The target is a homing endonuclease LAGLIDADG domain-containing protein from Poribacteria bacterium.

Target sequence: MNFVDAVRSTPEIANGLKAGLQALGANSNKVKGYVPRDLKGSVDIDTCLKYLYPNDPRWDYVFGYKNNIYYVEVHQGKISEVESVIAKFNWLRRWCQGTKLEDLKDRSTYHWVSTKGTDTIRKGSRHRRRLDQNGIHGPSSGLRPDTIP

Starting minibinder sequence: VTDEEFDRLVSEAISEEEFRRYNGRQLESALRFIKYNFRKGELSAEQTRELARIALETARRRQAR

Co-folded model of the target and the binder:
């Protein structure tokens, strides 16, 4: 099972599969340092699912790169937004459980990428611990997928 | 576009039996939003049928968990 197969097997998002990072639109410039031919495609999860889950805190994007899956939330990088980003992550995890993307969970990482300046969330703080407990990277100004283990 | 036209498109996408079996807050919420956007002209008839079918299958999948 690869990224493209998982997306194509998920009717809610299958029609939203785009080449490379195209589904991220203007936010594609927040992903850096990749080898273009190793991109497997992308989906704008928020837009694809807005008609089905109009009142839910939807996560923004996902893309495949090499053998790995990168979920990207482009969100104001303020410490006051930590609970909102965690809520979107929790929604994403519940949504994935009903899809073939869950089969790829072990190759998936979750990234909070800031829209403007990025607050420092101090190492050892309650907010940092909560983000780490959920495996949420960031907030950061960009994502370099080859640096993610 | 009319409520009757929307109802026809939904009936083409979802059988009466399927609707009875899987209707609930999830499906109702999705269909309400789809209807709103159809009436606004933001969705074509084909898009509306497709979204209605996907909404049913989503509700079925969520109910089965």
């Amino acid at each position: 099972m690869n990224f493209v197969d998982a997306v194509r097997s998920t009717p809610e998002i299958a029609n939203g599969l785009k080449a490379g990072l195209q589904a991220l639109g203007a936010n594609s410039n927040k992903v850096k340092g990749y080898v273009p031919r190793d991109l497997k495609g992308s989906v704008d999860i928020d837009t694809c699912l807005k008609y089905l889950y109009p009142n839910d805190p939807r996560w923004d994007y996902v893309f495949g790169y090499k053998n790995n899956i990168y979920y990207v939330e482009v969100h104001q990088g303020k410490i006051s937004e930590v609970e909102s980003v965690i809520a979107k992550f929790n929604w994403l995890r519940r949504w994935c459980q009903g899809t073939k993307l869950e089969d790829l969970k072990d190759r998936s990482t979750y990234h909070w990428v800031s829209t403007k300046g990025t607050d420092t969330i101090r190492k050892g703080s309650r907010h940092r611990r909560r983000l780490d407990q959920n495996g949420i990277h960031g907030p950061s100004s960009g994502l370099r997928p080859d640096t993610i283990p | 576009v009319t409520d009757e036209e929307f109802d026809r498109l939904v009936s083409e996408a979802i059988s009466e039996e399927e609707f009875r079996r899987y209707n609930g807050r999830q499906l109702e919420s999705a269909l309400r939003f789809i209807k709103y956007n159809f009436r606004k002209g933001e969705l074509s008839a084909e898009q509306t049928r497709e979204l209605a079918r996907i909404a049913l299958e989503t509700a079925r999948r969520r109910q089965a968990r």

All structures and binding effects described here were predicted by computation, and none was measured.

The first round made Phe33Tyr in the binder's third helix, and the variant was expected to bind on par with the starting design. Phenylalanine had packed against the target's Lys50, Tyr51 and Pro54, and tyrosine rested on the same residues. The aromatic ring common to both presumably did the work, while the added hydroxyl found no hydrogen-bonding partner on the target. The starting design remained the baseline.

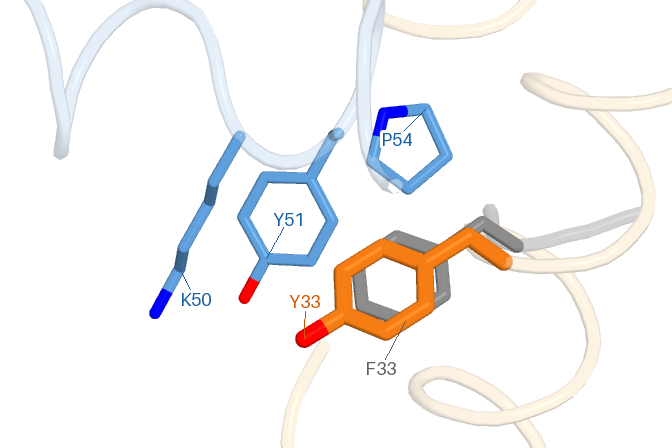
Phe33Tyr beside target residues Lys50, Tyr51 and Pro54, with the old side chain in gray, the new one in orange and the target's residues in blue. Only one of the repeated predictions is pictured each time, with dashes for its possible hydrogen bonds; some don't hold up in repeat predictions, and the text doesn't count them.

Round two tried Thr48Val in the binder's fourth helix, and predicted affinity was unaltered. The mutation exchanged a hydroxyl for a methyl group with little change in shape. Neither side chain made steady contact with the target, so the added hydrophobicity had nothing there to act on. Thr48 was retained.

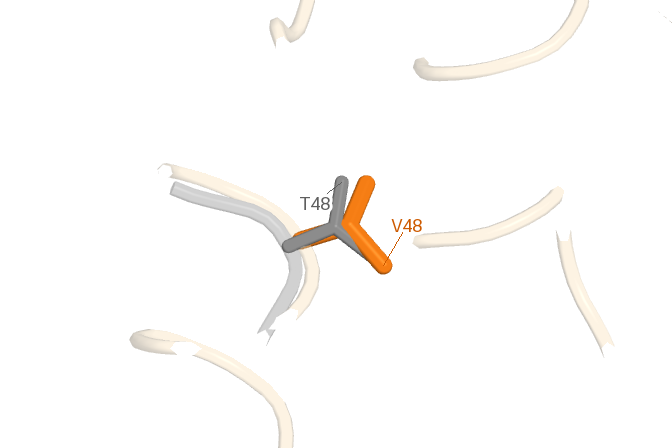
Thr48Val, with no target residue near enough to be drawn.

Where Arg65Gln was made in round three, the binder's predicted affinity climbed. This residue lay at the C-terminus, just beyond the fourth helix. Arginine had only grazed the target's Arg94, Gln97 and Gly98, and glutamine merely brushed Gln97, so no new contact accounted for the gain. Removing a positive charge from the neighborhood of the target's Arg94 may have eased some repulsion. The variant became the baseline.

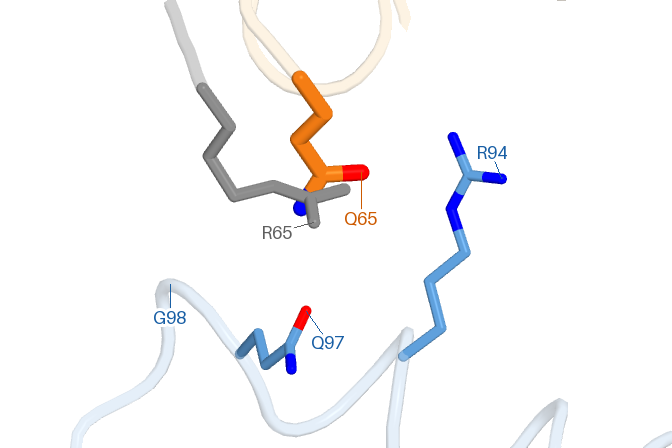
Arg65Gln with target residues Arg94, Gln97 and Gly98.

Incorporating Lys35Arg/Thr58Ser in round four was predicted to boost affinity. Binder position 35, in the third helix, had no lasting contact with the target as either residue. In the fourth helix, Thr58 had hydrogen-bonded to the target's Glu12 and packed against its Tyr53. Serine, lacking the methyl group, kept the bond but gave up the packing, and the binder's Gln26 also lost a hydrogen bond to the backbone of the target's Leu52. These losses did not explain an improvement, and neither mutation was tested alone. Both were carried forward.

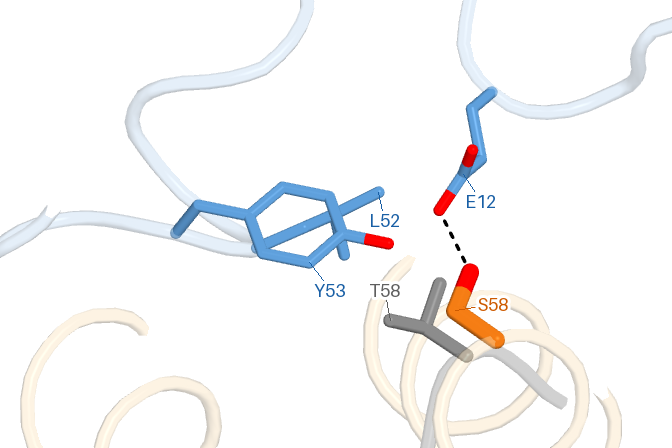
Thr58Ser with target residues Glu12, Leu52 and Tyr53.

Round five set Arg61Met against the baseline, and predicted binding came out about even. From the binder's fourth helix, Arg61 had formed a salt bridge with the target's Glu12, hydrogen-bonded to the backbone of its Gly98 and packed against that glycine. Methionine gave up these interactions and leaned on the target's Pro11 instead.

Other contacts shifted too. The binder's Glu57 and Ser58 gained packing on the target's Pro11 and Glu12, respectively, and its Arg62 bonded to the backbone of the target's Gln97. Meanwhile, the binder's third helix lost some packing on the target's Lys50, Leu52 and Tyr53. The gains apparently offset the losses, suggesting that the salt bridge was replaceable. Arg61 stayed in the baseline.

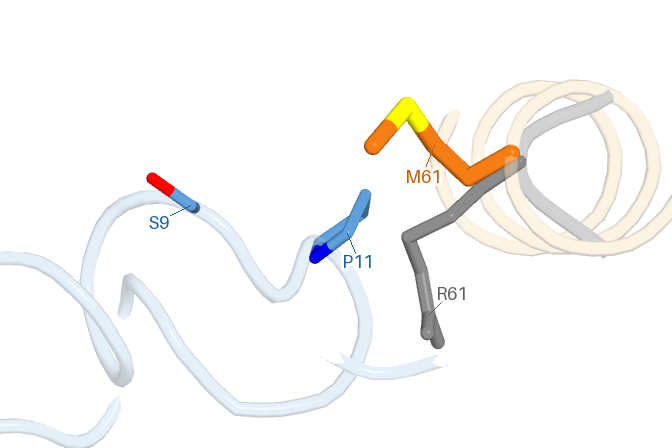
Arg61Met with target residues Ser9 and Pro11, the old binder laid onto the new pose.

For the Arg61His variant of round six, binding was expected to be much weaker than the baseline's. No reliable bound structure emerged, so the new contacts were unknown. Histidine, shorter, more rigid and mostly uncharged, may have been unable either to reach the target's Glu12 and Gly98 as arginine had or to find alternative packing as the flexible methionine had. It was discarded.

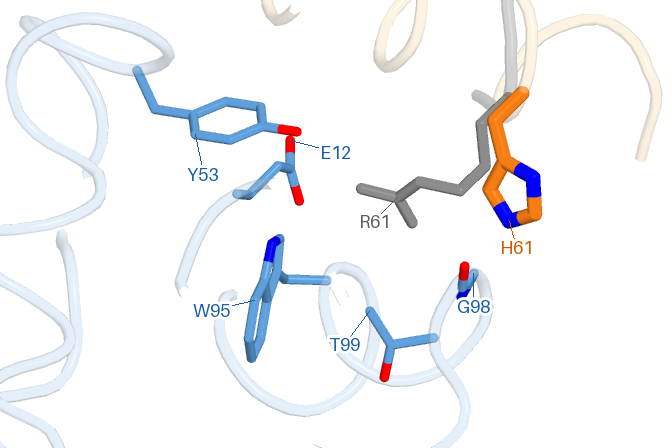
Arg61His laid onto the earlier design's pose, with target residues Glu12, Tyr53, Trp95, Gly98 and Thr99.

Round seven tested Arg61Glu, and predicted affinity was severely compromised, again without a dependable model of the complex. Glutamate would have put a negative charge near the target's Glu12, turning attraction into likely repulsion, and could not have donated a hydrogen bond to the backbone of the target's Gly98. Reversing the charge thus appeared far more costly than removing it with methionine. The baseline kept Arg61.

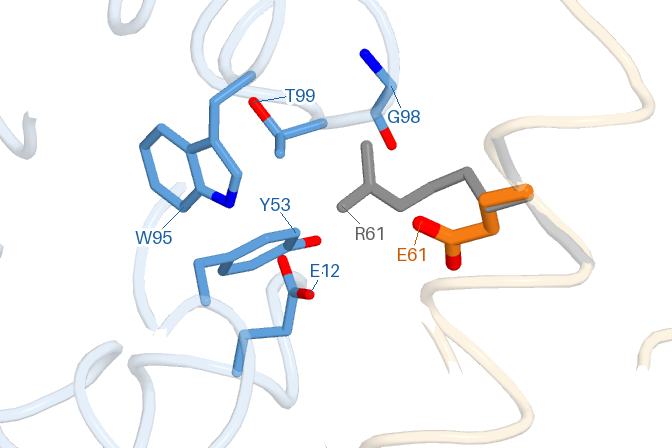
Arg61Glu laid onto the earlier design's pose, with target residues Glu12, Tyr53, Trp95, Gly98 and Thr99.

With Ile54Leu in round eight, the computed affinity rose sharply. In the baseline, this residue of the binder's fourth helix had packed against the target's Glu12 and Leu52. Leucine kept the contact with Leu52 and settled against Pro11, while the binder's Ile34 gained packing on the target's Tyr51. The two side chains are isomers, so the benefit probably came from shape: leucine branches farther from the backbone and also suits a helix better, which may have let the binder seat more closely. This variant became the baseline.

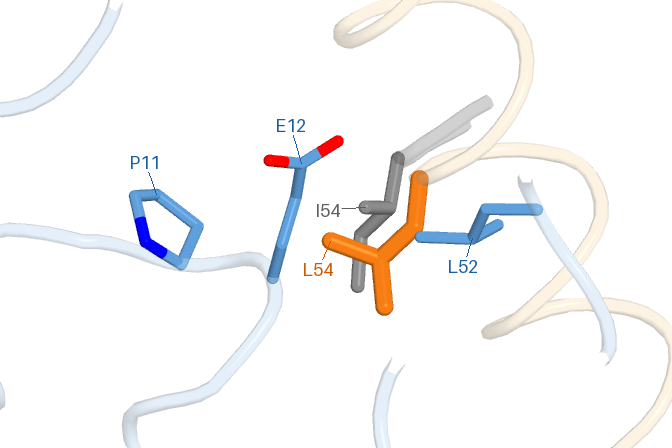
Ile54Leu with target residues Pro11, Glu12 and Leu52.

Introducing Leu43Ile/Leu54Phe in round nine was predicted to reduce affinity greatly, and the variant could not be placed on the target with any certainty. Leu43, in the loop between the binder's third and fourth helices, had packed on the target's Tyr51, and Leu54 on its Pro11 and Leu52. Both replacements were hydrophobic, but the phenyl ring may have been too bulky, or isoleucine's branching may have fitted poorly against the tyrosine. Their effects could not be separated, and both leucines were retained.

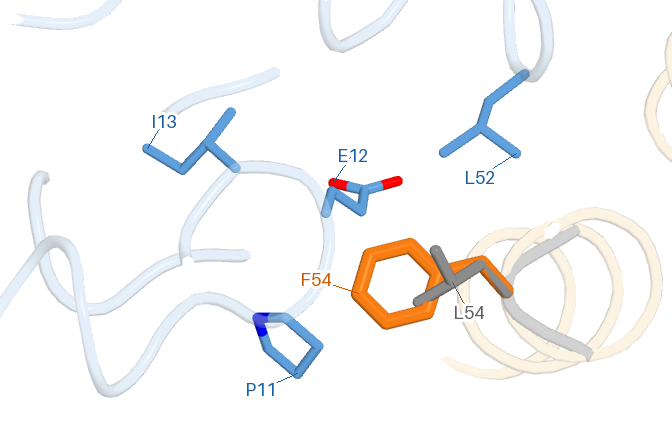
Leu54Phe laid onto the earlier design's pose, with target residues Pro11, Glu12, Ile13 and Leu52.

Round ten compared Gln65Leu with the baseline, and the predicted advantage in binding went to the variant. The binder's terminal glutamine had made only glancing contact with the target's Arg94, Gln97 and Gly98, whereas leucine packed against Gly98. Glycine has no side chain and leaves its backbone exposed, offering a surface that a nonpolar group could plausibly cover. Leu65 joined the baseline.

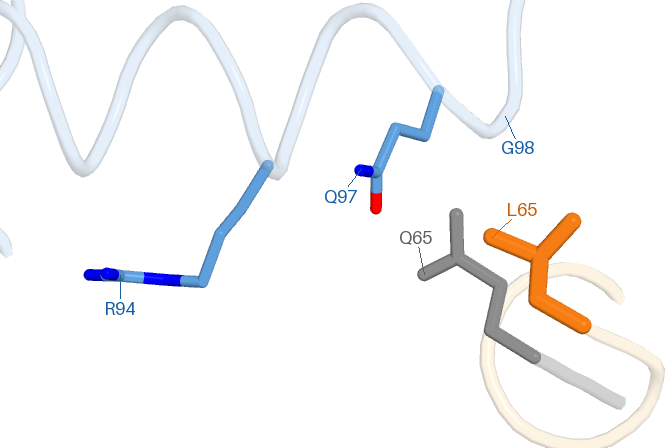
Gln65Leu with target residues Arg94, Gln97 and Gly98.

The Leu51Glu variant of round eleven was expected to bind far more weakly than the baseline, and it yielded no trustworthy bound structure. Leu51, in the binder's fourth helix, had packed against the target's Tyr51 alongside the binder's Phe33, Ile34 and Leu43. A carboxylate in this nonpolar cluster would probably have had to shed water with no opposite charge to compensate. The mutation was dropped.

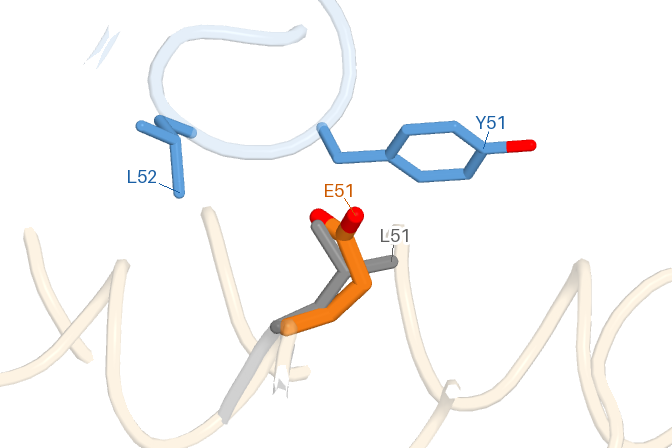
Leu51Glu laid onto the earlier design's pose, with target residues Tyr51 and Leu52.

Round twelve combined Ala30Val/Leu65Ala, and modelled affinity was badly compromised. Valine still packed on the target's Leu52, as Ala30 had, but its neighbors in the binder's third helix suffered: Gln26, Phe33 and Ile34 lost packing on the target's Tyr53, Lys50 and Tyr51, respectively. At the terminus, alanine no longer reached the target's Gly98.

The binder gained hydrogen bonds from Glu50 to the target's Asn15 and from Ser58 to the target's Tyr53, and its Leu51 picked up the target's Leu52, but these evidently did not compensate. The larger valine may have displaced the helix, although the lost terminal contact could also have been responsible. Neither mutation was kept.

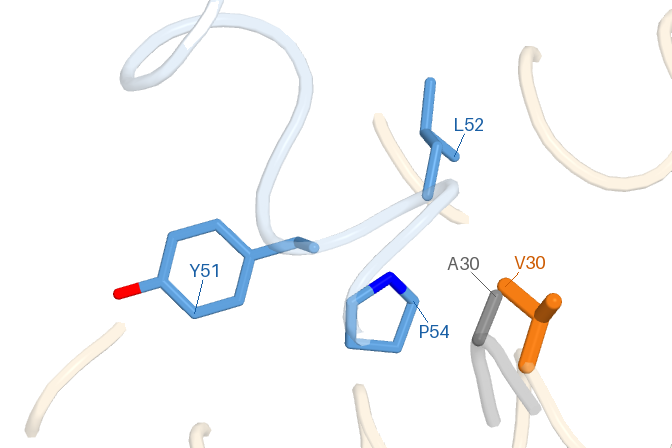
Ala30Val with target residues Tyr51, Leu52 and Pro54.

When Ala30Pro/Phe33Tyr was made in round thirteen, predicted affinity fell steeply. Both positions kept their target partners, Leu52 for proline and Lys50, Tyr51 and Pro54 for tyrosine. However, the binder's Gln26 and Ile34 again lost their packing, and its Arg61 exchanged the hydrogen bond to the target's Gly98 backbone for one to the target's Tyr53. The binder's Ser29 also bonded to the target's Asn55. Since Phe33Tyr alone had been neutral in round one, proline was the likelier cause, as it lacks the backbone NH needed to sustain a helix. The baseline was unchanged.

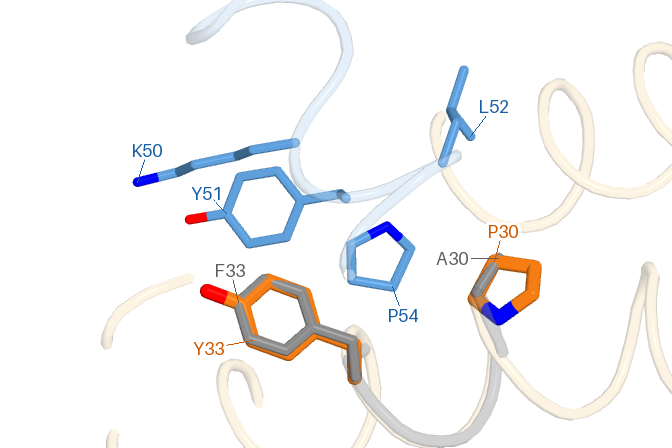
Ala30Pro/Phe33Tyr with target residues Lys50, Tyr51, Leu52 and Pro54.

Round fourteen incorporated Phe33Tyr alone into the current baseline, and it was predicted to leave affinity essentially unchanged. The ring again lay against the target's Lys50, Tyr51 and Pro54. The binder's Arg61 lost its hydrogen bond to the target's Gly98 backbone, while its Arg62 gained one to the target's Gln97 backbone. This result strengthened the case that proline had caused the preceding loss. Phe33 was retained.

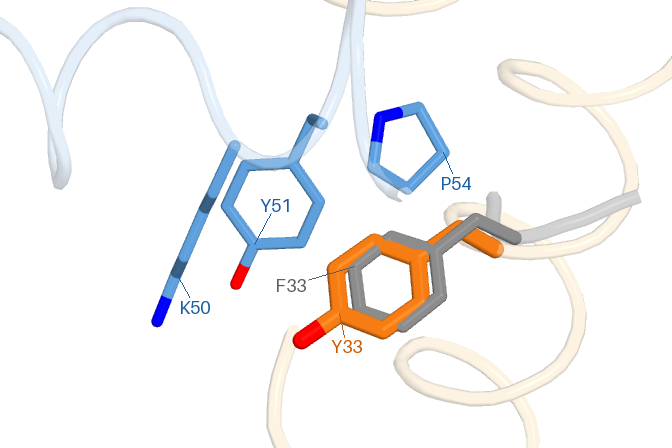
Phe33Tyr with target residues Lys50, Tyr51 and Pro54.

In round fifteen, Leu43Arg was compared with the baseline, and predicted binding favored the baseline by a wide margin. Arginine in the binder's loop still packed on the target's Tyr51 and added a hydrogen bond to it, as did the binder's Asn37. The contacts therefore did not explain the decline. Leucine may simply have fitted this nonpolar cluster better, without the cost of partly burying a charge. The mutation was not adopted.

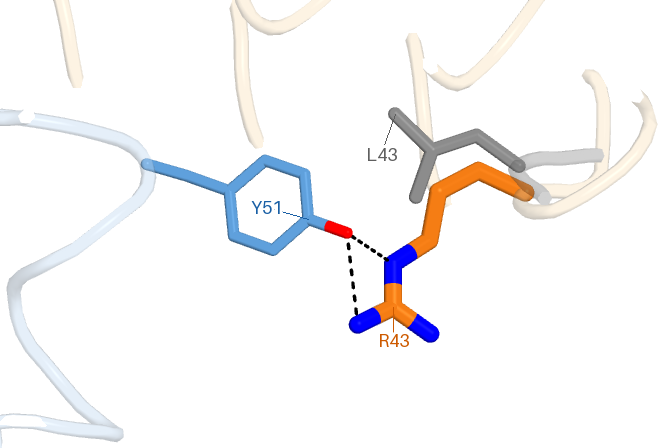
Leu43Arg with target residue Tyr51.

For Ser58Met in round sixteen, the expectation was much weaker binding than the baseline's, and no convincing complex was obtained. The binder's Ser58, like threonine before it, had hydrogen-bonded to the target's Glu12. Methionine removed the hydroxyl and probably crowded a space that had accommodated only small residues. Ser58 was retained.

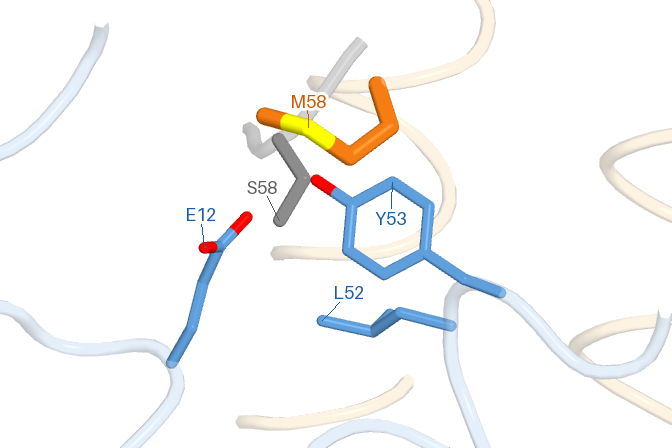
Ser58Met laid onto the earlier design's pose, with target residues Glu12, Leu52 and Tyr53.

The best design overall was the baseline established in round ten, carrying Lys35Arg/Ile54Leu/Thr58Ser/Arg65Leu. It was predicted to bind far better than the starting design, and its interface was modelled with confidence.

Final sequence: VTDEEFDRLVSEAISEEEFRRYNGRQLESALRFIRYNFRKGELSAEQTRELARLALESARRRQAL

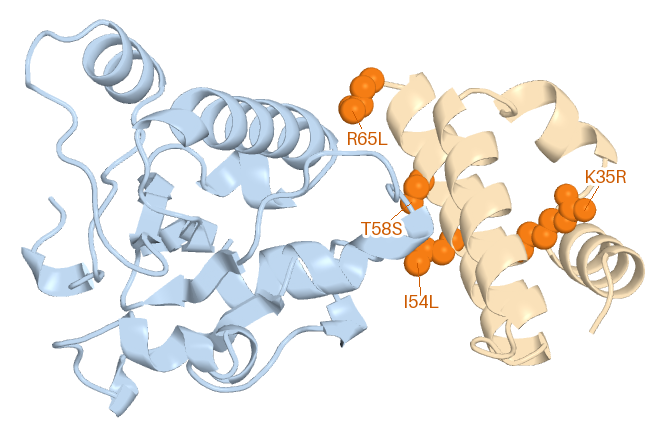
The whole final complex, with the target in pale blue, the binder in pale orange and the side chains that differ from the start as orange spheres.

Taken together, the predictions favored a closely fitted, largely nonpolar surface against the target's stretch from Lys50 to Pro54. On the binder, this meant phenylalanine or tyrosine at position 33, with Ile34, Asn37, Leu43 and Leu51 gathered around the target's Tyr51. The binder's Gln26 and Ser29 covered the target's Tyr53 and Pro54, and the small Ala30 met the target's Leu52. Leucine was strongly preferred to isoleucine at binder position 54, against the target's Pro11, Glu12 and Leu52.

Farther along the binder, the predictions favored a small hydroxyl-bearing residue at position 58 and arginine at 61, both facing the target's Glu12, although methionine served about as well at 61. The binder's Arg62, never varied, packed on the target's Trp95 and bonded to the backbone of its Arg94 and Trp95. At binder position 65, leucine over the target's Gly98 outperformed glutamine, which outperformed arginine.

The predictions disfavored arginine at binder position 43, glutamate at 51, methionine at 58, histidine or glutamate at 61, and very probably proline at 30. Ala30Val/Leu65Ala and Leu43Ile/Leu54Phe were disfavored as pairs. The largest predicted gain came from a change in side-chain shape, while extra hydrogen bonds were no guarantee of improvement.